The target is a DUF4327 domain-containing protein from Cyanophyceae. Its binding site is a mostly helical patch of aromatic and aliphatic side chains, with lysines and loop residues also contributing.

Target sequence: MSQQVIHPMVKLQHHVRSLVESNILKPSDSIWKIALLYGNEWHYWKQELLEFGFTMQDPVSELLAVEAWDEE

Starting minibinder, 92 residues: SSFHELAVERILEFVETASNRRLEKLREAAKAALAGDLKRARRVAEEVKKDEDVWARVMGLIDIRQGLSKKEAKRLLSIILKRIEAQLAANN

Modelled complex:
């Protein structure tokens, strides 16, 4: 068993990538559209995104491009 | 579209649990979007920008008006507005 804890944002990336692959979201859509789709669960993800330096207007493609979440 | 169908569902779920203060802001934005007054709807978004749960739903209302035909947007926004008004009545 791996001792590493998967960063919660990796789960968000996976779900968002699936939404893009399903054509529900476009890579050029703003991150706030994720907030709308996640509903009441969004507050958990929003804090992580803001701490990482994202804004709600940033494109989904920038979220999907992050390779490591455990910095800074 | 699939996004807009999900957006309506998420807005209606929010209406079920939102405080009256939040519902009043959503009502104002929904009325503005239904009327096609997107300047007014965006002003509501600015007023609630620090409450990102409400803000996202206001942006969703604006996106419904902009992203669908006028007929389909009015249908969906009317459903949402009626539900908001029903929830406010039930809360009072």
């Amino acid at each position: 068993m791996s001792q590493q804890v998967i960063h919660p944002m990796v789960k968000l990336q996976h779900h968002v990538r699936s939404l893009v692959e399903s054509n529900i979201l476009k890579p050029s859509d703003s991150i706030w559209k994720i907030a709308l789709l996640y509903g009441n669960e969004w507050h958990y993800w929003k804090q992580e995104l803001l701490e990482f330096g994202f804004t709600m207007q940033d494109p989904v493609s920038e979220l999907l491009a992050v390779e490591a979440w455990d910095e800074e | 579209s699939s996004f807009h169908e999900l957006a309506v569902e998420r807005i209606l779920e929010f209406v079920e649990t939102a405080s009256n203060r939040r519902l009043e802001k959503l009502r104002e934005a929904a009325k503005a979007a239904l009327a096609g007054d997107l300047k007014r709807a965006r002003r509501v978004a600015e007023e609630v920008k620090k409450d990102e749960d409400v803000w996202a739903r206001v942006m969703g209302l604006i996106d419904i008006r902009q992203g669908l035909s006028k007929k389909e947007a009015k249908r969906l926004l009317s459903i949402i507005l009626k539900r908001i008004e029903a929830q406010l009545a039930a809360n009072n």

All structures and binding changes described here are computed predictions, not laboratory observations.

At the start, binder helix 1 sets F3 against target L25, K33 and L37, L6 against I24 and L37, and R10 against L36 and the L37 backbone. Binder helix 4 sets W55, M59 and D63 against target W32, and R57 against L36. Salt bridges join binder E52 to target K46 and binder D63 to target K33. Each round mutates the reference, meaning the best binder so far.

## Round 1: R10->M

Problem: What happens when methionine replaces binder R10?

Solution: The modelled interface deteriorates. Arginine rests against target L36 and hydrogen-bonds to the L37 backbone, whereas the variant cannot be placed reliably. A methionine side chain cannot donate that bond, which may explain the loss.

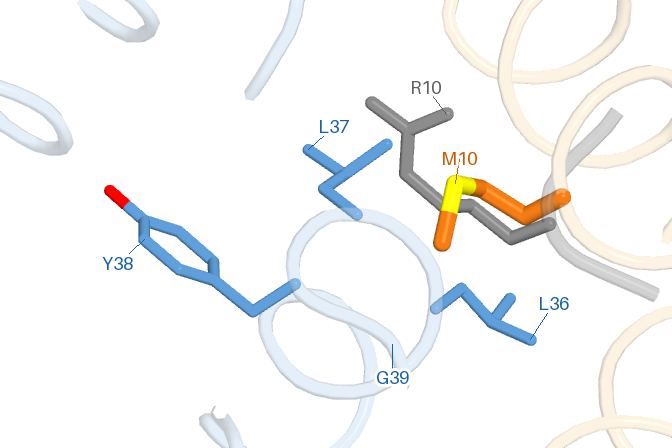
R10->M near target L36, L37, Y38 and G39, with the old side chain gray, the new one orange and target residues blue. Only one of the repeated predictions is pictured each time, with dashes for its possible hydrogen bonds; the text follows the consensus of the predictions, so the two can differ.

## Round 2: M59->Q

Problem: How does glutamine fare in place of binder M59?

Solution: The predicted effect is negative. Methionine lies against target W32, and with the similarly sized but polar glutamine the binding pose becomes uncertain. The starting design may depend on that sulfur–aromatic contact.

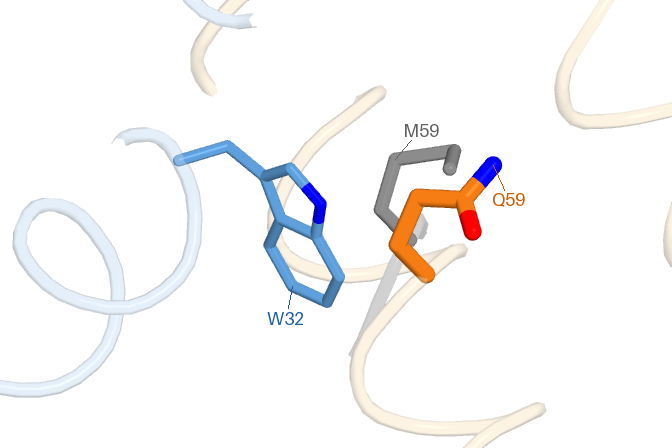
M59->Q beside target W32.

## Round 3: R10->K/D63->P

Problem: What if binder R10 becomes lysine and D63 becomes proline?

Solution: The pair is predicted to be harmful, and no dependable pose emerges. Lysine may not reproduce arginine's bond to the target L37 backbone, while proline removes the charge that pairs with target K33 and could distort helix 4. Either mutation could be responsible.

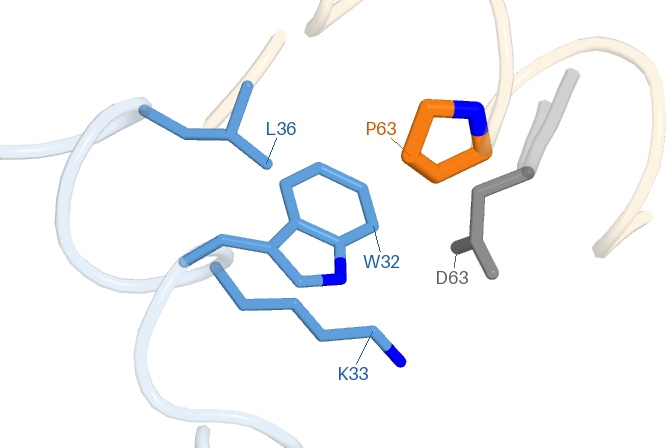
D63->P near target W32, K33 and L36.

## Round 4: R10->F

Problem: What does phenylalanine do at binder position 10?

Solution: It is predicted to be deleterious, leaving the binder's placement unclear. A ring could in principle cover target L36, but it has no donor for the L37 backbone. Hydrophobic bulk appears to be a poor substitute for arginine here.

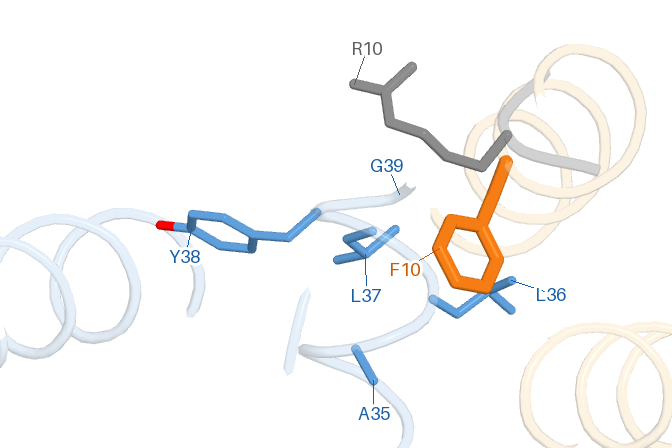
R10->F, overlaid on the earlier design's pose, near target A35, L36, L37, Y38 and G39.

## Round 5: M59->A

Problem: What follows from shortening binder M59 to alanine?

Solution: The modelled interface deteriorates, and the variant has no trustworthy pose. A lone methyl group is probably too short to reach target W32 as methionine does.

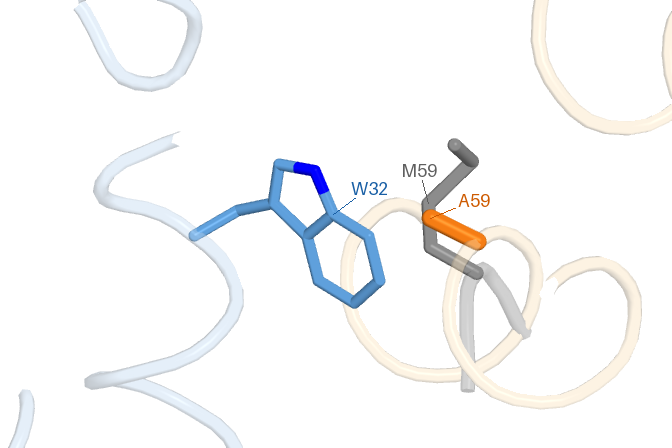
M59->A beside target W32.

## Round 6: F3->Y

Problem: How does the design respond to tyrosine in place of binder F3?

Solution: The mutation is predicted to be harmful. Phenylalanine nestles among target L25, K33 and L37, where an added hydroxyl may be costly to bury. The variant's pose is too uncertain to confirm this.

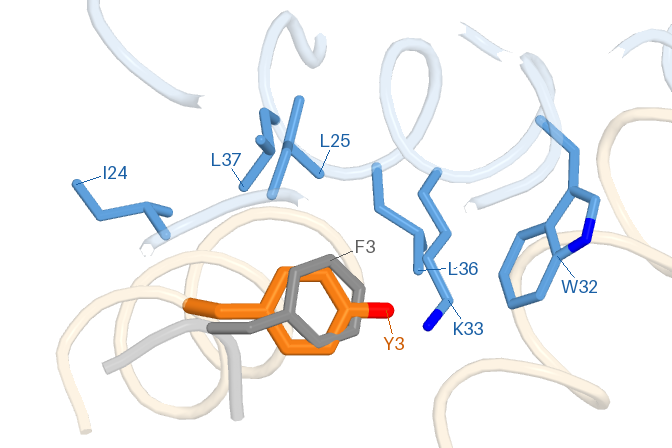
F3->Y near target I24, L25, W32, K33, L36 and L37.

## Round 7: R22->K

Problem: What comes of exchanging binder R22, in helix 2, for lysine?

Solution: The exchange is predicted to be roughly neutral. Neither residue touches the target consistently, and the positive charge is preserved. The starting design remains the reference.

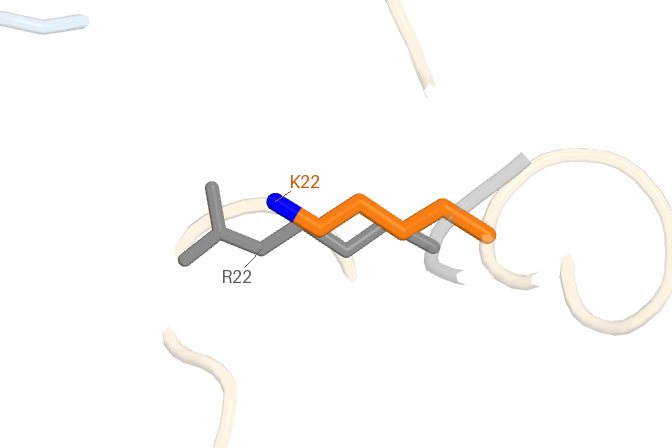
R22->K, with no target residue close enough to be drawn.

## Round 8: R57->Y

Problem: What happens when tyrosine replaces binder R57?

Solution: The modelled interface improves, and this variant becomes the reference. Both side chains lean on target L36, while elsewhere binder F3 gains contact with target I24. The unchanged partner at position 57 leaves the cause unclear.

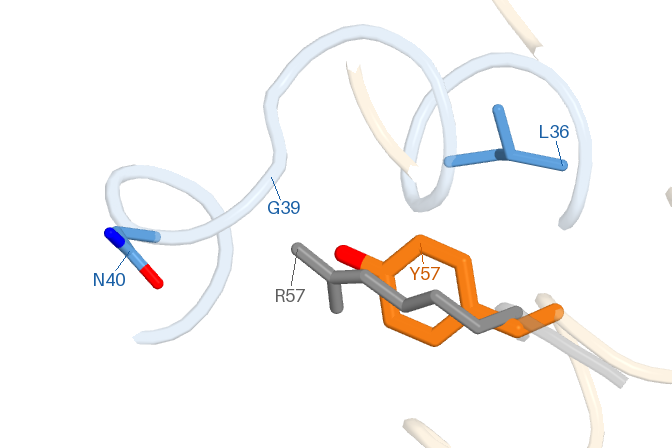
R57->Y near target L36, G39 and N40.

## Round 9: A56->Y

Problem: What if binder A56, in helix 4, grows into tyrosine?

Solution: The predicted effect is negative. Alanine only grazes target W32 and L36, whereas tyrosine reaches target W32, A35, W42 and M56 and hydrogen-bonds to W42. Binder F3 also picks up target L36, but binder W55 loses target M56, and binder D63 loses target W32. The large ring may win its contacts by displacing its neighbours.

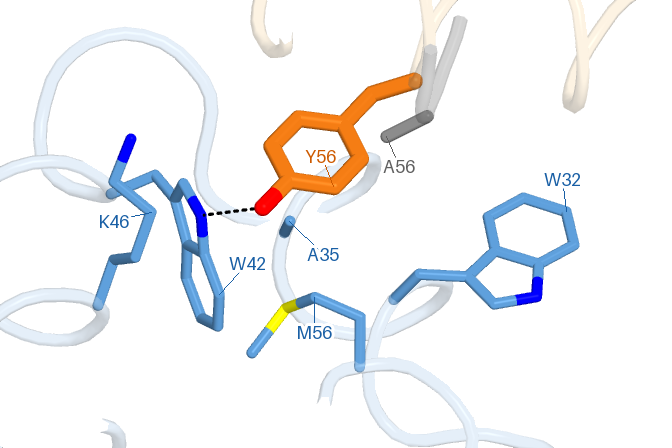
A56->Y near target W32, A35, W42, K46 and M56.

## Round 10: A56->I

Problem: How does isoleucine fare in place of binder A56?

Solution: It is predicted to be highly beneficial and joins Y57 in the reference. Where alanine scarcely reaches the target, isoleucine fits against target A35, L36 and M56, and binder E52 also gains contact with M56. The branched hydrocarbon seems to fill a hydrophobic gap without the crowding suspected for tyrosine.

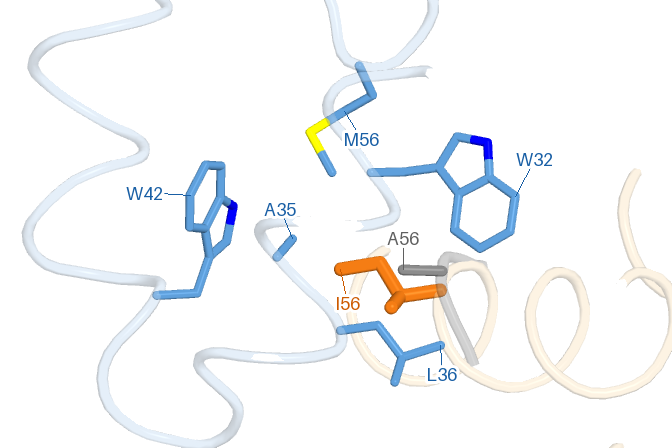
A56->I near target W32, A35, L36, W42 and M56.

## Round 11: F3->V

Problem: What does valine do in place of binder F3?

Solution: The modelled interface deteriorates sharply. Phenylalanine spans target I24, L25, K33 and L37, while the variant finds no convincing pose. Valine is probably too small to bridge this patch.

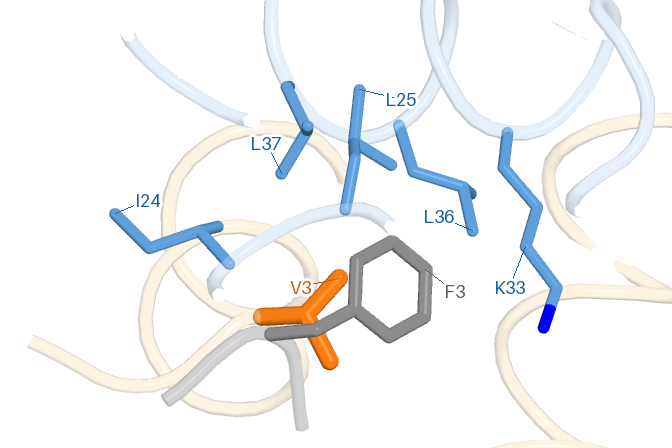
F3->V near target I24, L25, K33, L36 and L37.

## Round 12: R10->L/E52->F

Problem: What results from leucine at binder position 10 together with phenylalanine at 52?

Solution: The combination is predicted to be very harmful. Leucine still touches target L36 and L37 but lacks the backbone hydrogen bond. Phenylalanine keeps target K46 and M56 and adds A35 and W42, yet gives up the K46 salt bridge. Binder I56 also loses target M56. Extra nonpolar contact apparently cannot offset these losses, though each mutation's share is unknown.

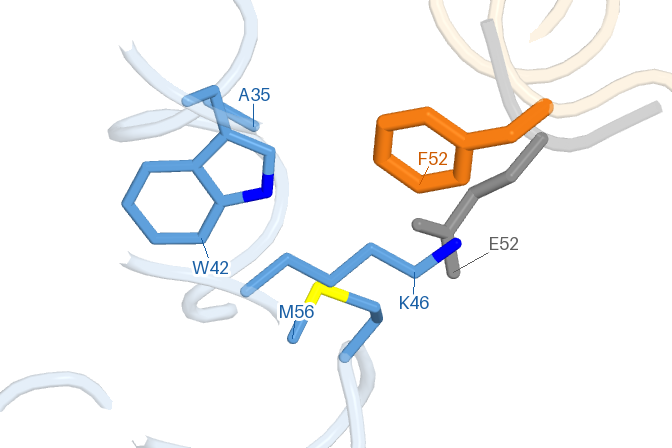
E52->F near target A35, W42, K46 and M56.

## Round 13: Y57->K/M59->Q

Problem: What if binder Y57 becomes lysine and M59 becomes glutamine?

Solution: The predicted effect is positive, and both mutations enter the reference alongside I56. Position 57 still meets target L36 and position 59 still meets target W32, so the contacts do not explain the gain. M59->Q alone is unfavorable in round 2. Here lysine may outweigh it, or I56 may make it tolerable, so neither mutation can be credited separately.

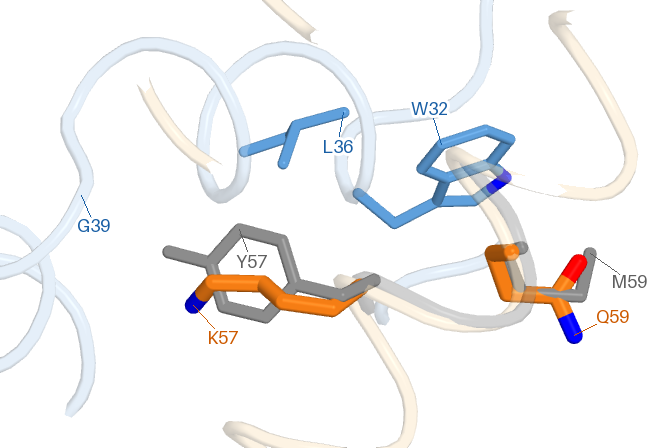
Y57->K/M59->Q near target W32, L36 and G39.

## Round 14: E52->W/W55->F

Problem: How does the binder fare with tryptophan at 52 and phenylalanine at 55?

Solution: The pair is predicted to be strongly deleterious. Binder W52 touches target W42, K46 and M56 but cannot form glutamate's salt bridge, and the smaller F55 no longer holds target W32. Binder F3 trades target I24 for L36, while binder R10 loses target L36 and binder I56 loses target M56. Together the mutations seem to disturb the seating of both helices.

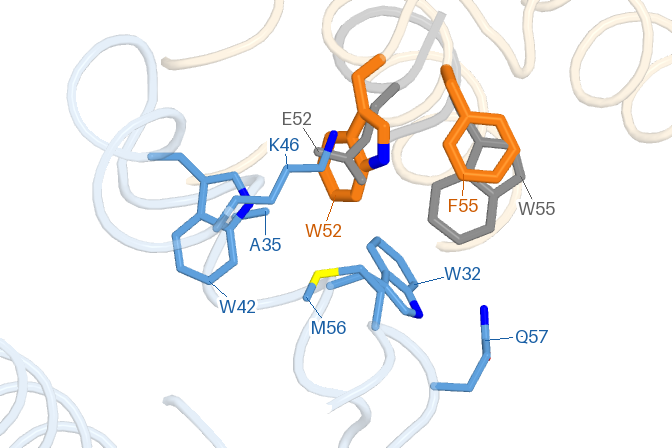
E52->W/W55->F near target W32, A35, W42, K46, M56 and Q57.

## Round 15: R10->V/D63->E

Problem: What happens with valine at binder position 10 and glutamate at 63?

Solution: The modelled interface deteriorates. Glutamate preserves the contact with target W32 and the salt bridge to K33, and now also lies along K33. Valine keeps target L36 but loses both the packing and the hydrogen bond at L37. That makes position 10 the likelier cause, although this round does not isolate it.

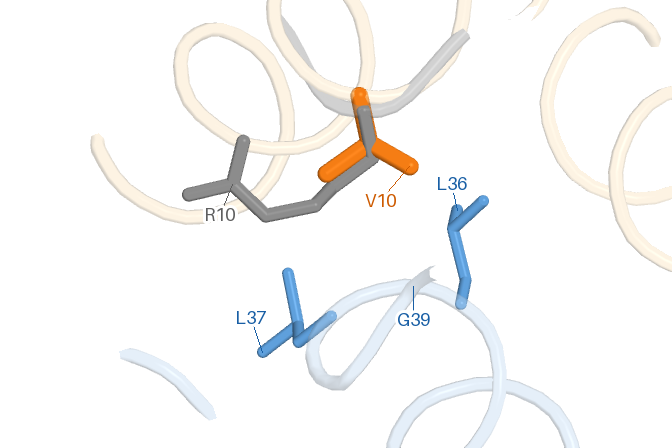
R10->V near target L36, L37 and G39.

## Round 16: D53->Q/Q59->I

Problem: What follows when binder D53 becomes glutamine and Q59 becomes isoleucine?

Solution: The predicted effect is strongly negative, with no reliable placement of the binder. In the reference, D53 has no lasting target contact and Q59 rests on target W32. Branched isoleucine might fit that ring poorly, or aspartate might support the binder's own helix, but the contacts cannot settle this.

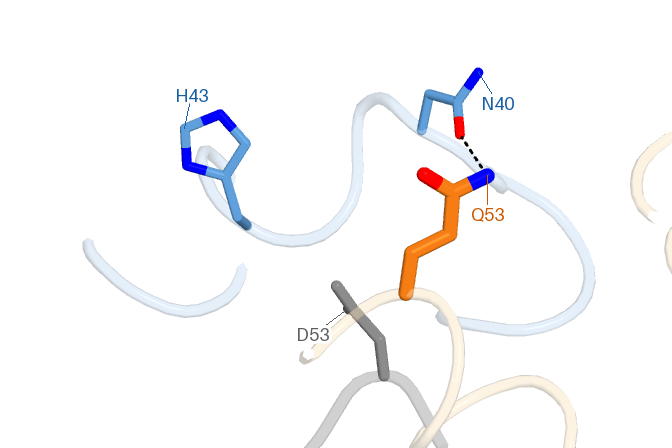
D53->Q near target N40 and H43.

## Round 17: F3->I

Problem: How does isoleucine compare with binder F3?

Solution: It is predicted to be very harmful. The ring's contacts with target I24, L25, K33 and L37 give way to an unresolved pose. Since isoleucine is also hydrophobic, phenylalanine's reach and flat shape probably matter.

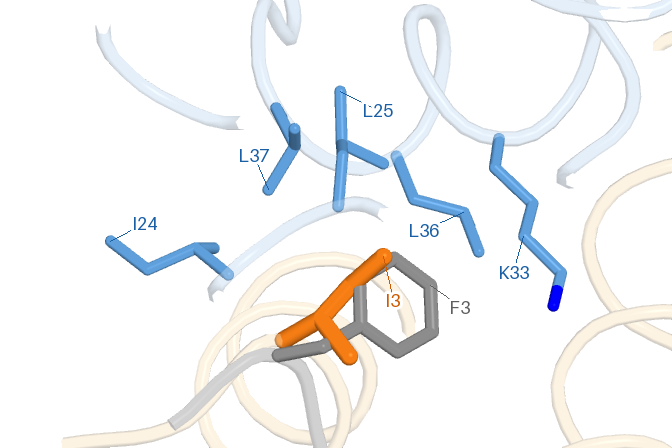
F3->I near target I24, L25, K33, L36 and L37.

## The resulting design

The best design overall comes from round 13 and carries A56->I/R57->K/M59->Q relative to the start. Its modelled interface is greatly improved and is predicted with confidence.

Final sequence: SSFHELAVERILEFVETASNRRLEKLREAAKAALAGDLKRARRVAEEVKKDEDVWIKVQGLIDIRQGLSKKEAKRLLSIILKRIEAQLAANN

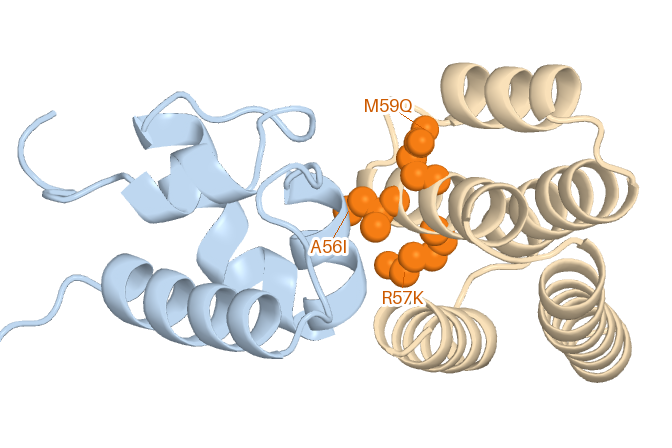
The whole final complex, with the target pale blue, the binder pale orange and the side chains that differ from the start as orange spheres.

On binder helix 1, the predictions favor phenylalanine at 3 against target I24, L25, K33 and L37, and arginine at 10, which combines packing with a hydrogen bond to the target L37 backbone. Binder L6 and A7 add nonpolar contacts but are untested.

On helix 4, they favor a medium-sized hydrophobic residue at 56, with isoleucine meeting target A35, L36 and M56. The best design also keeps acidic residues at 52 and 63 opposite target K46 and K33, and tryptophan at 55 against target W32, though these are varied only in paired mutations. Lysine at 57 and glutamine at 59 are favored together when I56 is present.

The predictions argue against tyrosine or branched aliphatic residues at binder position 3, nonpolar replacements at 10, tyrosine at 56 and alanine at 59. They also caution against trading the backbone hydrogen bond or the target K46 salt bridge for more hydrophobic bulk.